# An antibody Fv against a DUF6953 family protein from Mycobacteriales

Target: MSTTKEDIACWMIKQFDDQRTISQYAMVTRIKKTFGPEWVYKNENGNPAIHKGVLAEFRKLHNGSIVWDKSYRQWKDTRNKEN

Starting Fv, with heavy (HC) and light (LC) chains each numbered sequentially: VH: EVQLQQSGAELVKPGASVKLSCTASGFTSTSLRIHWVKQRPEQGLEWIGRIILDDGVTKYDPKFQGKATITADTSSNTAYLQLSSLTSEDTAVYYCARMSVRDYWGQGTTLTVSS VL: DIVLTQSQKFMSTSVGDRVSVTCKASQNIHKLIAWYQQKPGQSPKALIYSARLRYSGVPDRFTGSGSGTDFTLTISNVQSEDLAEYFCQQYKSGTLTFGGGTKLEIK

This is the structural model for those sequences.
């Protein structure tokens, strides 16, 4: 079975069921371990990064409900504020 | 090691209220979500709602609004499910669960509402 | 609410067979679906999340598939211990819902 960008994005959503916040470093580490190194890279600043197509699918899935904090390089799940 | 321990079986009269408990142990996460699920005899699983233990934020299925109240005691890692105005329709097994990438369920608490 | 429909309430099969449990969502849930097994007298146990990812310790004869609205749990080489009720569960919305369940009987 071939892993798709959607598979990884859906898996990323599930990670927030136990953690309100997840750093980019932690998420990259988990993606690399779970799906392989082809889905992650080091960006031009030397920081760990996730395949851009995966991030695009992830953004579609959460539609702004999981917020990126640039200062701490982490995502924060705000879905607990939904009614 | 990792456990969700639920309170014991309850036999209560119609019109009363009951408070069920679920204590989490062996978890290291501070944002632990505890879900409550109802299962009536010969019927499927119904999600009631969930609470996030560290700040007490809840969410409910609209069907259980007014029937169920979920609370927590963060010092003891315990979630509670209170059911009010009990009827025979509330007779069920109630589970607490961690529905995440790591799946854990309590043993279930049997509630019987009988005259 | 997102409604999940499991059209087969009961299924009967034999050891060694291949059986498929279906689940249809009332709206697009992408792959944000899980499958649970409940054996008689036991608490539910998660089998699959994200449509096709197995939980640790789940045998590879359990496979999940689908995206969007149509999902399938397939049990190949059915074993006697697979006697259980199977539920789909969506987590696209913050209000989680379960399918009505499918009871698998083994002859």
């Amino acid at each position: 079975m071939s892993t798709t960008k959607e598979d990884i994005a859906c898996w990323m959503i599930k990670q927030f069921d136990d953690q309100r916040t997840i750093s980019q470093y932690a998420m990259v580490t988990r993606i690399k371990k779970t799906f392989g190194p082809e889905w992650v890279y080091k960006n031009e600043n030397g920081n760990p990064a996730i395949h851009k197509g995966v991030l695009a699918e992830f953004r579609k899935l959460h539609n702004g409900s999981i917020v990126w904090d640039k200062s701490y390089r982490q995502w924060k799940d705000t879905r607990n504020k939904e009614n | 090691e990792v456990q969700l321990q639920q309170s014991g079986a309850e036999l209560v009269k119609p019109g009363a209220s009951v408070k069920l408990s679920c204590t989490a142990s062996g978890f290291t996460s501070t944002s632990l979500r505890i879900h409550w699920v109802k299962q009536r005899p010969e019927q499927g699983l119904e999600w009631i709602g969930r609470i996030i233990l560290d700040d007490g934020v809840t969410k409910y299925d609209p069907k259980f609004q007014g029937k169920a109240t979920i609370t927590a005691d963060t010092s003891s890692n315990t979630a509670y499910l209170q059911l009010s105005s009990l009827t025979s329709e509330d007779t069920a097994v109630y589970y607490c669960a961690r529905m995440s990438v790591r799946d854990y369920w309590g043993q279930g608490t049997t509630l019987t509402v009988s005259s | 609410d997102i409604v999940l429909t499991q059209s087969q309430k009961f299924m009967s099969t034999s050891v060694g067979d291949r059986v498929s449990v279906t689940c249809k969502a009332s709206q697009n849930i992408h792959k944000l679906i899980a499958w649970y097994q409940q054996k008689p007298g036991q608490s539910p146990k998660a089998l699959i999340y994200s449509a096709r990812l197995r939980y640790s310790g789940v045998p590879d004869r359990f496979t999940g598939s689908g995206s969007g609205t149509d999902f399938t749990l397939t049990i190949s080489n059915v074993q006697s211990e697979d006697l259980a009720e199977y539920f789909c569960q969506q987590y696209k919305s913050g209000t989680l819902t379960f399918g009505g369940g499918t009871k698998l009987e083994i002859k």

All structures here are predictions, and effects on binding were inferred from their interface scores rather than measured.

## The heavy-chain loops and the target's 14–20 stretch

The first variant, HC R50L + HC S100N, was far inferior to the starting design by the score. HC S100 in CDR-H3 had hydrogen-bonded to target D18, whereas asparagine only packed against D17 and D18. HC R33 also lost its salt bridge to target D17, suggesting little room for a larger side chain beside these aspartates. HC position 50 grazed target N80 with either residue. The starting design remained the baseline.

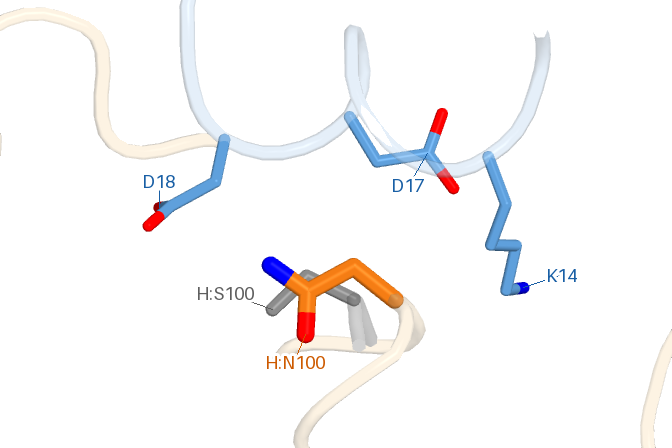
HC S100N beside target K14, D17 and D18, with the old side chain gray, the new one orange and target residues blue. In every panel, a dashed line is a polar contact in that particular model; the text counts only contacts that most of the models share.

HC D54Q + HC M99H also scored as far inferior. Neutral glutamine gave up the salt bridge from HC D54 to target R20. Histidine at HC 99 barely reached the target, and the backbone hydrogen bond to K14 disappeared. Either loss could have mattered.

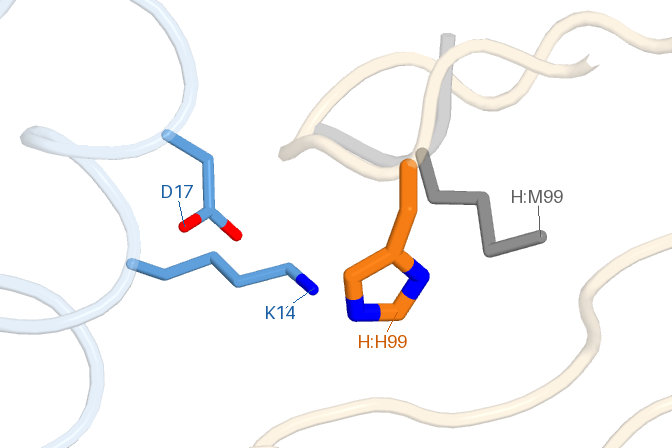
HC M99H with target K14 and D17.

HC V101T + LC L32F was superior by the score and became the baseline. Threonine resembles valine in shape but carries a hydroxyl. It kept the packing on target K14, added Q15 and D18, and hydrogen-bonded to D18. In CDR-L1, phenylalanine extended leucine's contact with target C10 and I13 to L61. Both changes plausibly helped.

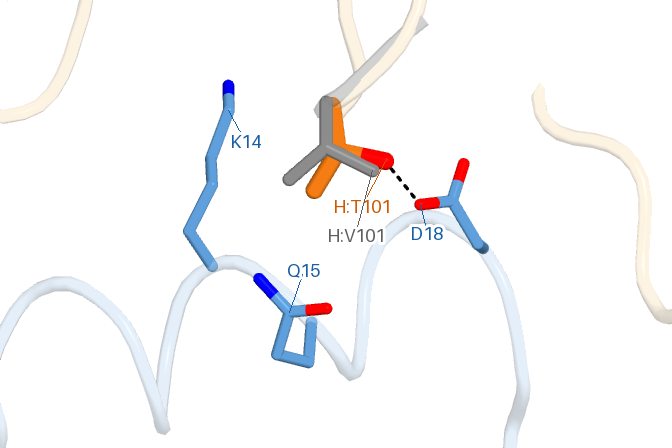
HC V101T among target K14, Q15 and D18.

## The helical face and the interface rim

By the score, HC D55N + LC F32V was far inferior to the new baseline. Asparagine could not maintain the salt bridge from HC D55 to target R20. Valine, apparently too short, lost steady contact with the hydrophobic patch of target C10, I13 and L61. HC R33 also lost its salt bridge to target D77.

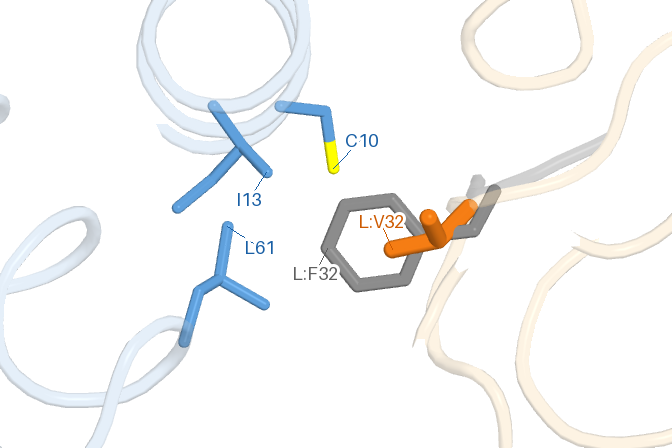
LC F32V facing target C10, I13 and L61.

HC K59G + LC K31I likewise proved far inferior. HC K59 had only brushed target N83, so little direct contact was lost there. Isoleucine at LC 31 still packed on target E6 and C10 but lacked the charge to pair with D7. The hydrogen bond from LC Y49 to target W11 vanished too.

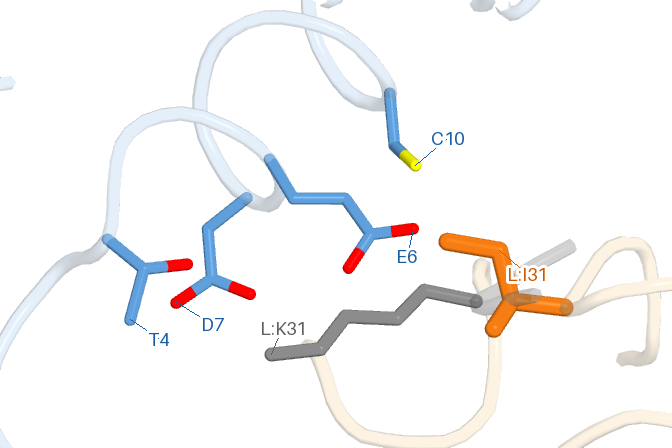
LC K31I near target T4, E6, D7 and C10.

The score rated HC D55Q + LC R52Y inferior. Glutamine packed against target R20 without the former salt bridge. In CDR-L2, tyrosine only skimmed target T3, D7 and F35, where arginine had paired with D7. Both mutations removed a complementary charge, which probably explained the decline.

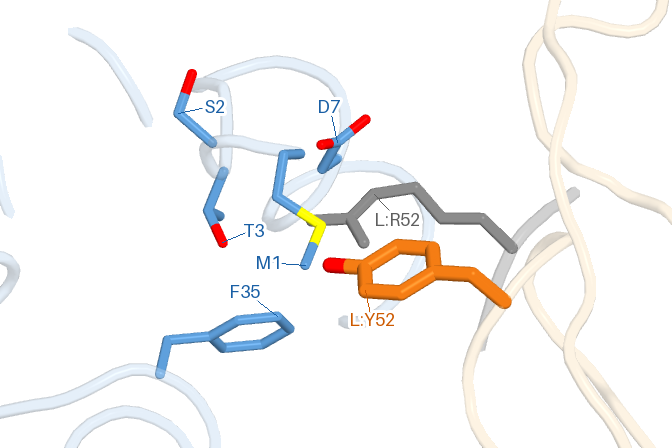
LC R52Y with target M1, S2, T3, D7 and F35.

HC S31N + LC L53H came out superior, and both mutations were carried forward. Serine in CDR-H1 had scarcely reached the target, while the longer asparagine packed on Q19 and R20 and hydrogen-bonded to R20. Histidine at LC 53 kept contact with target W11 but lost F35, and neighboring LC R52 gained a hydrogen bond to the backbone of target S2. The gain could have come from either chain.

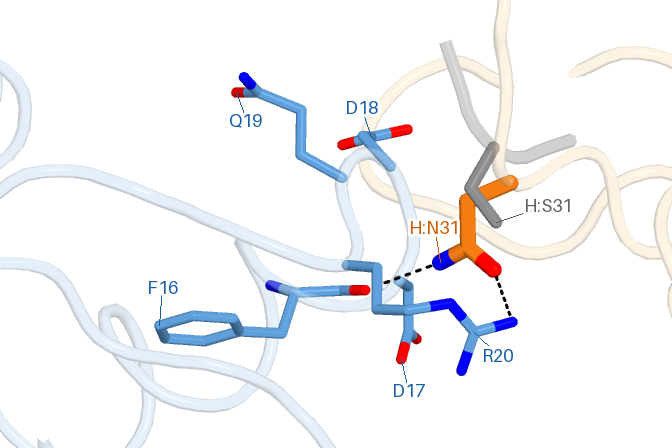
HC S31N along target F16 through R20.

LC H30Q + LC R52K was inferior to this baseline by the score. Glutamine packed on target L61 as histidine had. Lysine preserved the salt bridge to target D7 and the bond to the S2 backbone, but lost the bond to the M1 backbone. LC S67 also stopped hydrogen-bonding to target E6. These small differences did not single out a cause.

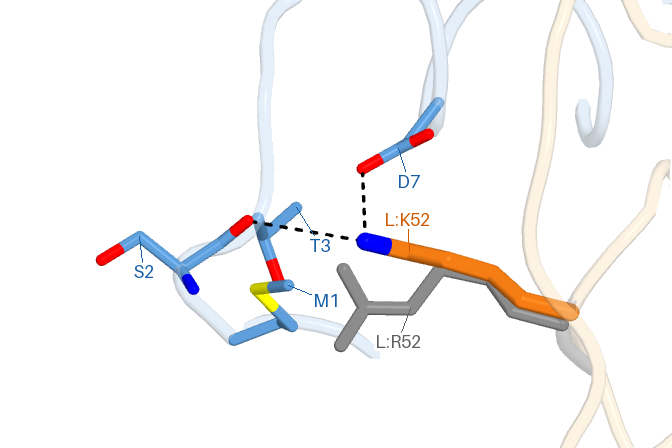
LC R52K beside target M1, S2, T3 and D7.

HC R102D + LC F32L scored as far inferior. Leucine retained target C10 and I13 but no longer reached L61. HC R102 had barely met target D18, yet reversing its charge near an acidic residue may have been unfavorable. The salt bridge from HC R33 to target D17 and the backbone bond from HC M99 to target K14 were both lost.

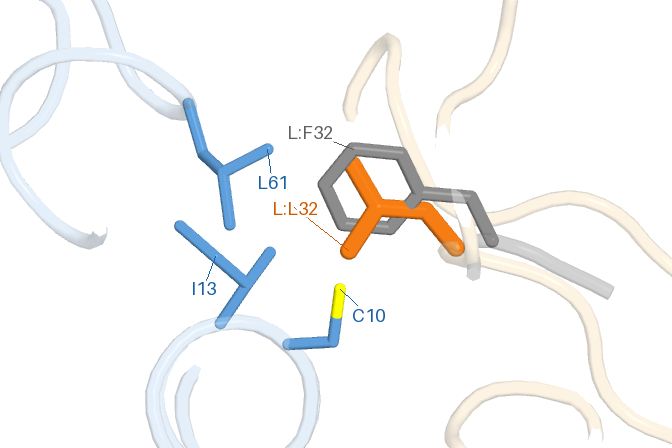
LC F32L against target C10, I13 and L61.

## Around target C10, K14 and D17

HC R33V + HC S100D was far inferior by the score, and no reliable complex was predicted. In the baseline, HC R33 formed salt bridges to target D17 and D77, and HC S100 hydrogen-bonded to D18. Removing a positive charge and adding a negative one presumably suited this acidic cluster poorly.

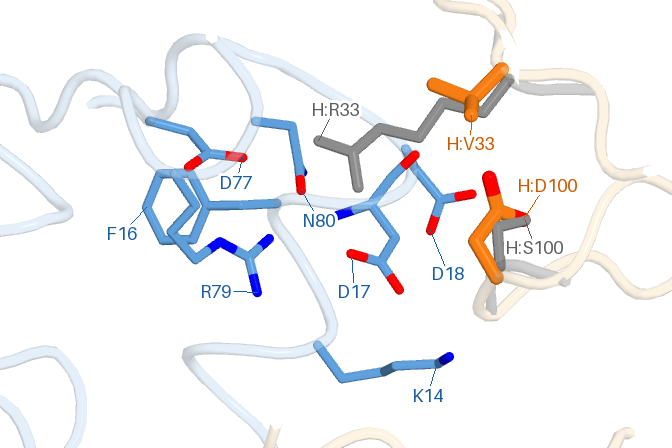
HC R33V + HC S100D laid onto the baseline pose, near target D17, D18 and D77.

LC S50R + LC Y91S, also far inferior, left the binding pose uncertain. LC S50 had sat against target C10, where arginine might not fit. Serine at LC 91 removed the aromatic ring that had packed on target K14.

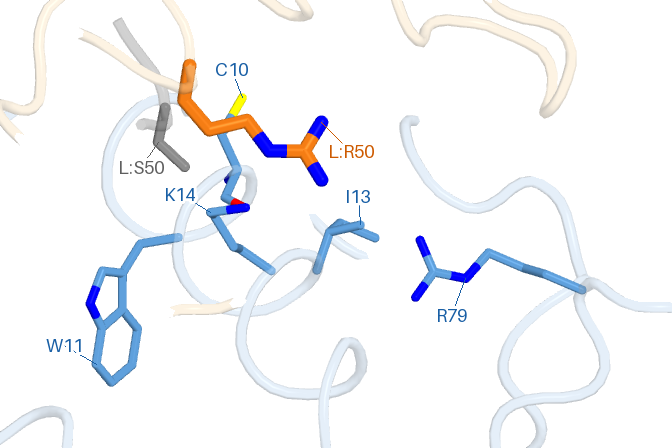
LC S50R with target C10, W11, I13, K14 and R79.

For HC S100R + LC S50P, the score was again far inferior, with no dependable placement of the Fv. Arginine's charge might seem suited to target D17 and D18, but its bulk may have crowded the site, as asparagine's may have earlier. Proline could have distorted CDR-L2 beside target C10. Their effects could not be separated.

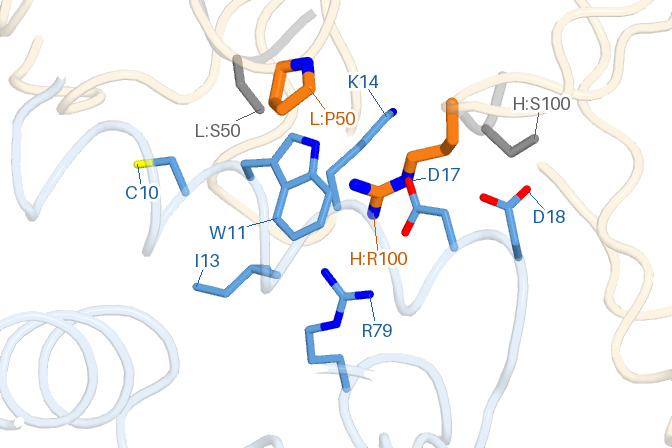
HC S100R + LC S50P laid onto the baseline pose, near target C10, K14, D17 and D18.

## CDR-L2 and the two positions numbered 31

LC R52K + LC H53M was about level with the baseline by the score and was not adopted. Lysine kept the salt bridge to target D7 but lost the backbone bonds to M1 and S2. Methionine packed on target W11 and F35. Either those bonds mattered little or the added packing compensated for them.

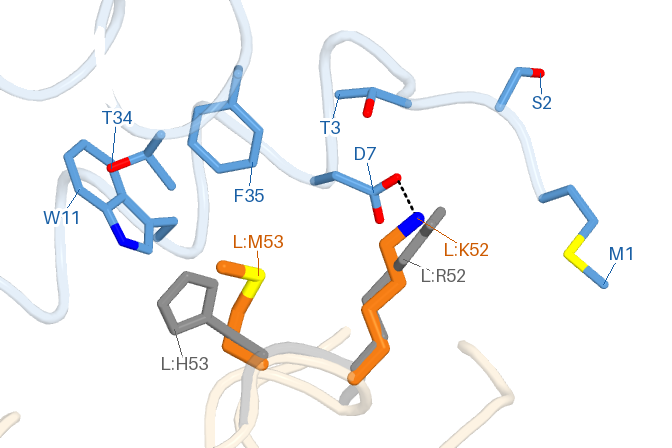
LC R52K + LC H53M near target M1, S2, D7, W11 and F35.

HC N31S + LC K31M was inferior by the score. Returning to serine gave up the packing on target Q19 and R20 and the hydrogen bond to R20. Methionine preserved lysine's packing on target E6, D7 and C10 but, like isoleucine earlier, could not form the salt bridge. That shared loss suggested that charge was useful at LC 31.

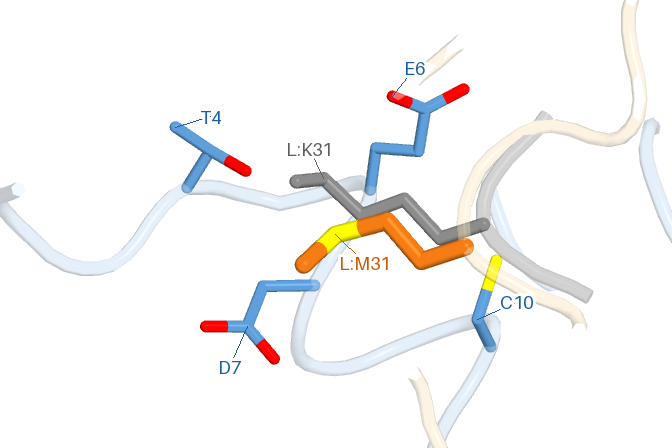
LC K31M beside target T4, E6, D7 and C10.

The score placed HC N31Q + LC Y49R as far inferior. Glutamine still packed on target Q19 and R20 and hydrogen-bonded to the R20 backbone. Arginine at framework position LC 49 lost tyrosine's packing and hydrogen bond with target W11, and put a positive charge against K14. The LC mutation therefore seemed the likelier cause, although it was not tested alone.

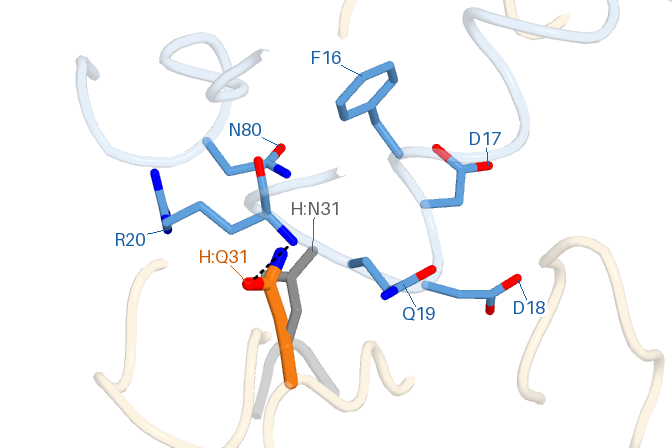
HC N31Q with target F16 through R20 and N80.

## The target's 77–82 segment and its neighbors

HC I52F + LC G94N was superior by the score and became the baseline. In CDR-H2, isoleucine had packed on target N80, whereas phenylalanine packed on R79, a reasonable partner for an aromatic ring. Asparagine in CDR-L3 reached target K81, where glycine had made no steady contact. Target R79 also gained a hydrogen bond from HC N31 and a salt bridge from HC D54, and no longer lay close to the like charge of HC R33. Together these changes apparently outweighed the lost salt bridge between HC D55 and target R20.

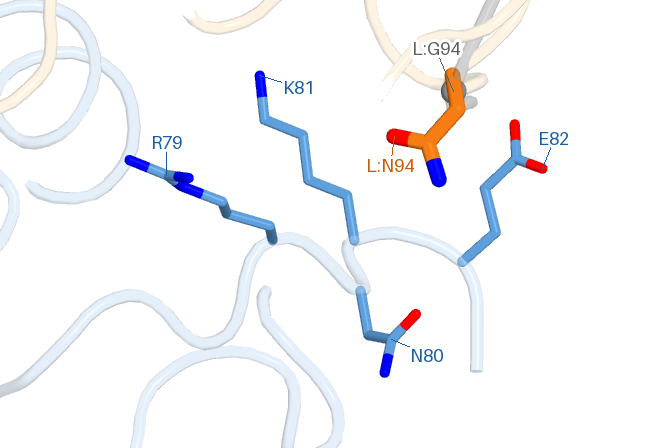
LC G94N beside target R79, N80, K81 and E82.

HC R33E + LC H30Y was far inferior by the score and yielded no trustworthy pose. Glutamate put a negative charge where arginine had paired with target D17 and D77, making repulsion a likely explanation. The effect of tyrosine at LC 30, where histidine had packed on target L61, remained unknown.

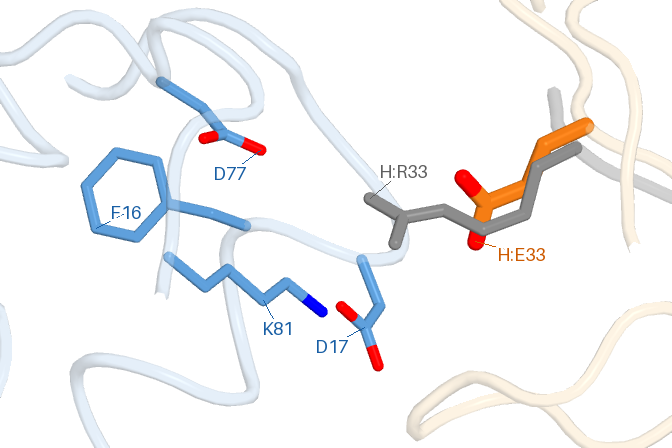
HC R33E laid onto the baseline pose, with target F16, D17, D77 and K81.

## What this target wants from a binder

The best design carried HC S31N + HC I52F + HC V101T + LC L32F + LC L53H + LC G94N. It was far superior to the start by the score, with a confidently predicted interface.

Final sequence: VH: EVQLQQSGAELVKPGASVKLSCTASGFTSTNLRIHWVKQRPEQGLEWIGRIFLDDGVTKYDPKFQGKATITADTSSNTAYLQLSSLTSEDTAVYYCARMSTRDYWGQGTTLTVSS VL: DIVLTQSQKFMSTSVGDRVSVTCKASQNIHKFIAWYQQKPGQSPKALIYSARHRYSGVPDRFTGSGSGTDFTLTISNVQSEDLAEYFCQQYKSNTLTFGGGTKLEIK

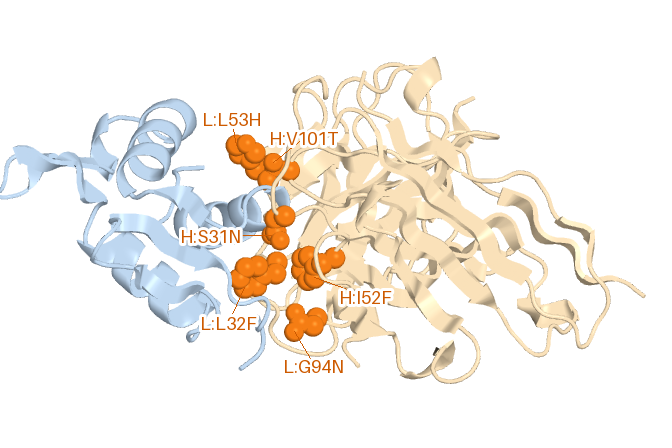
The final complex, with the target pale blue, the binder pale orange and side chains that differ from the start as orange spheres.

Because mutations came in pairs, preferences at single positions remained inferences. Around the target's acidic D17, D18 and D77, the predictions favored arginine at HC 33 and small hydroxyl-bearing residues at HC 100 and 101, with HC R98 also pairing with D18. Near target R20 and R79, they favored asparagine at HC 31, an aromatic ring at HC 52, and aspartates at HC 54 and 55, both of which paired with R79 in the final model. LC N94 added contact with target K81.

On the helical face, the predictions favored positive charges at LC 31 and 52 for target D7, phenylalanine at LC 32 for C10, I13 and L61, and a small serine at LC 50. They also favored keeping the tyrosines at LC 49 and 91 against target W11 and K14, while LC 53 appeared more tolerant.

The predictions argued against removing complementary charges, adding acids near target D17 and D18, enlarging HC S100 or LC S50, and replacing the aromatic side chains at LC 32, 49 and 91.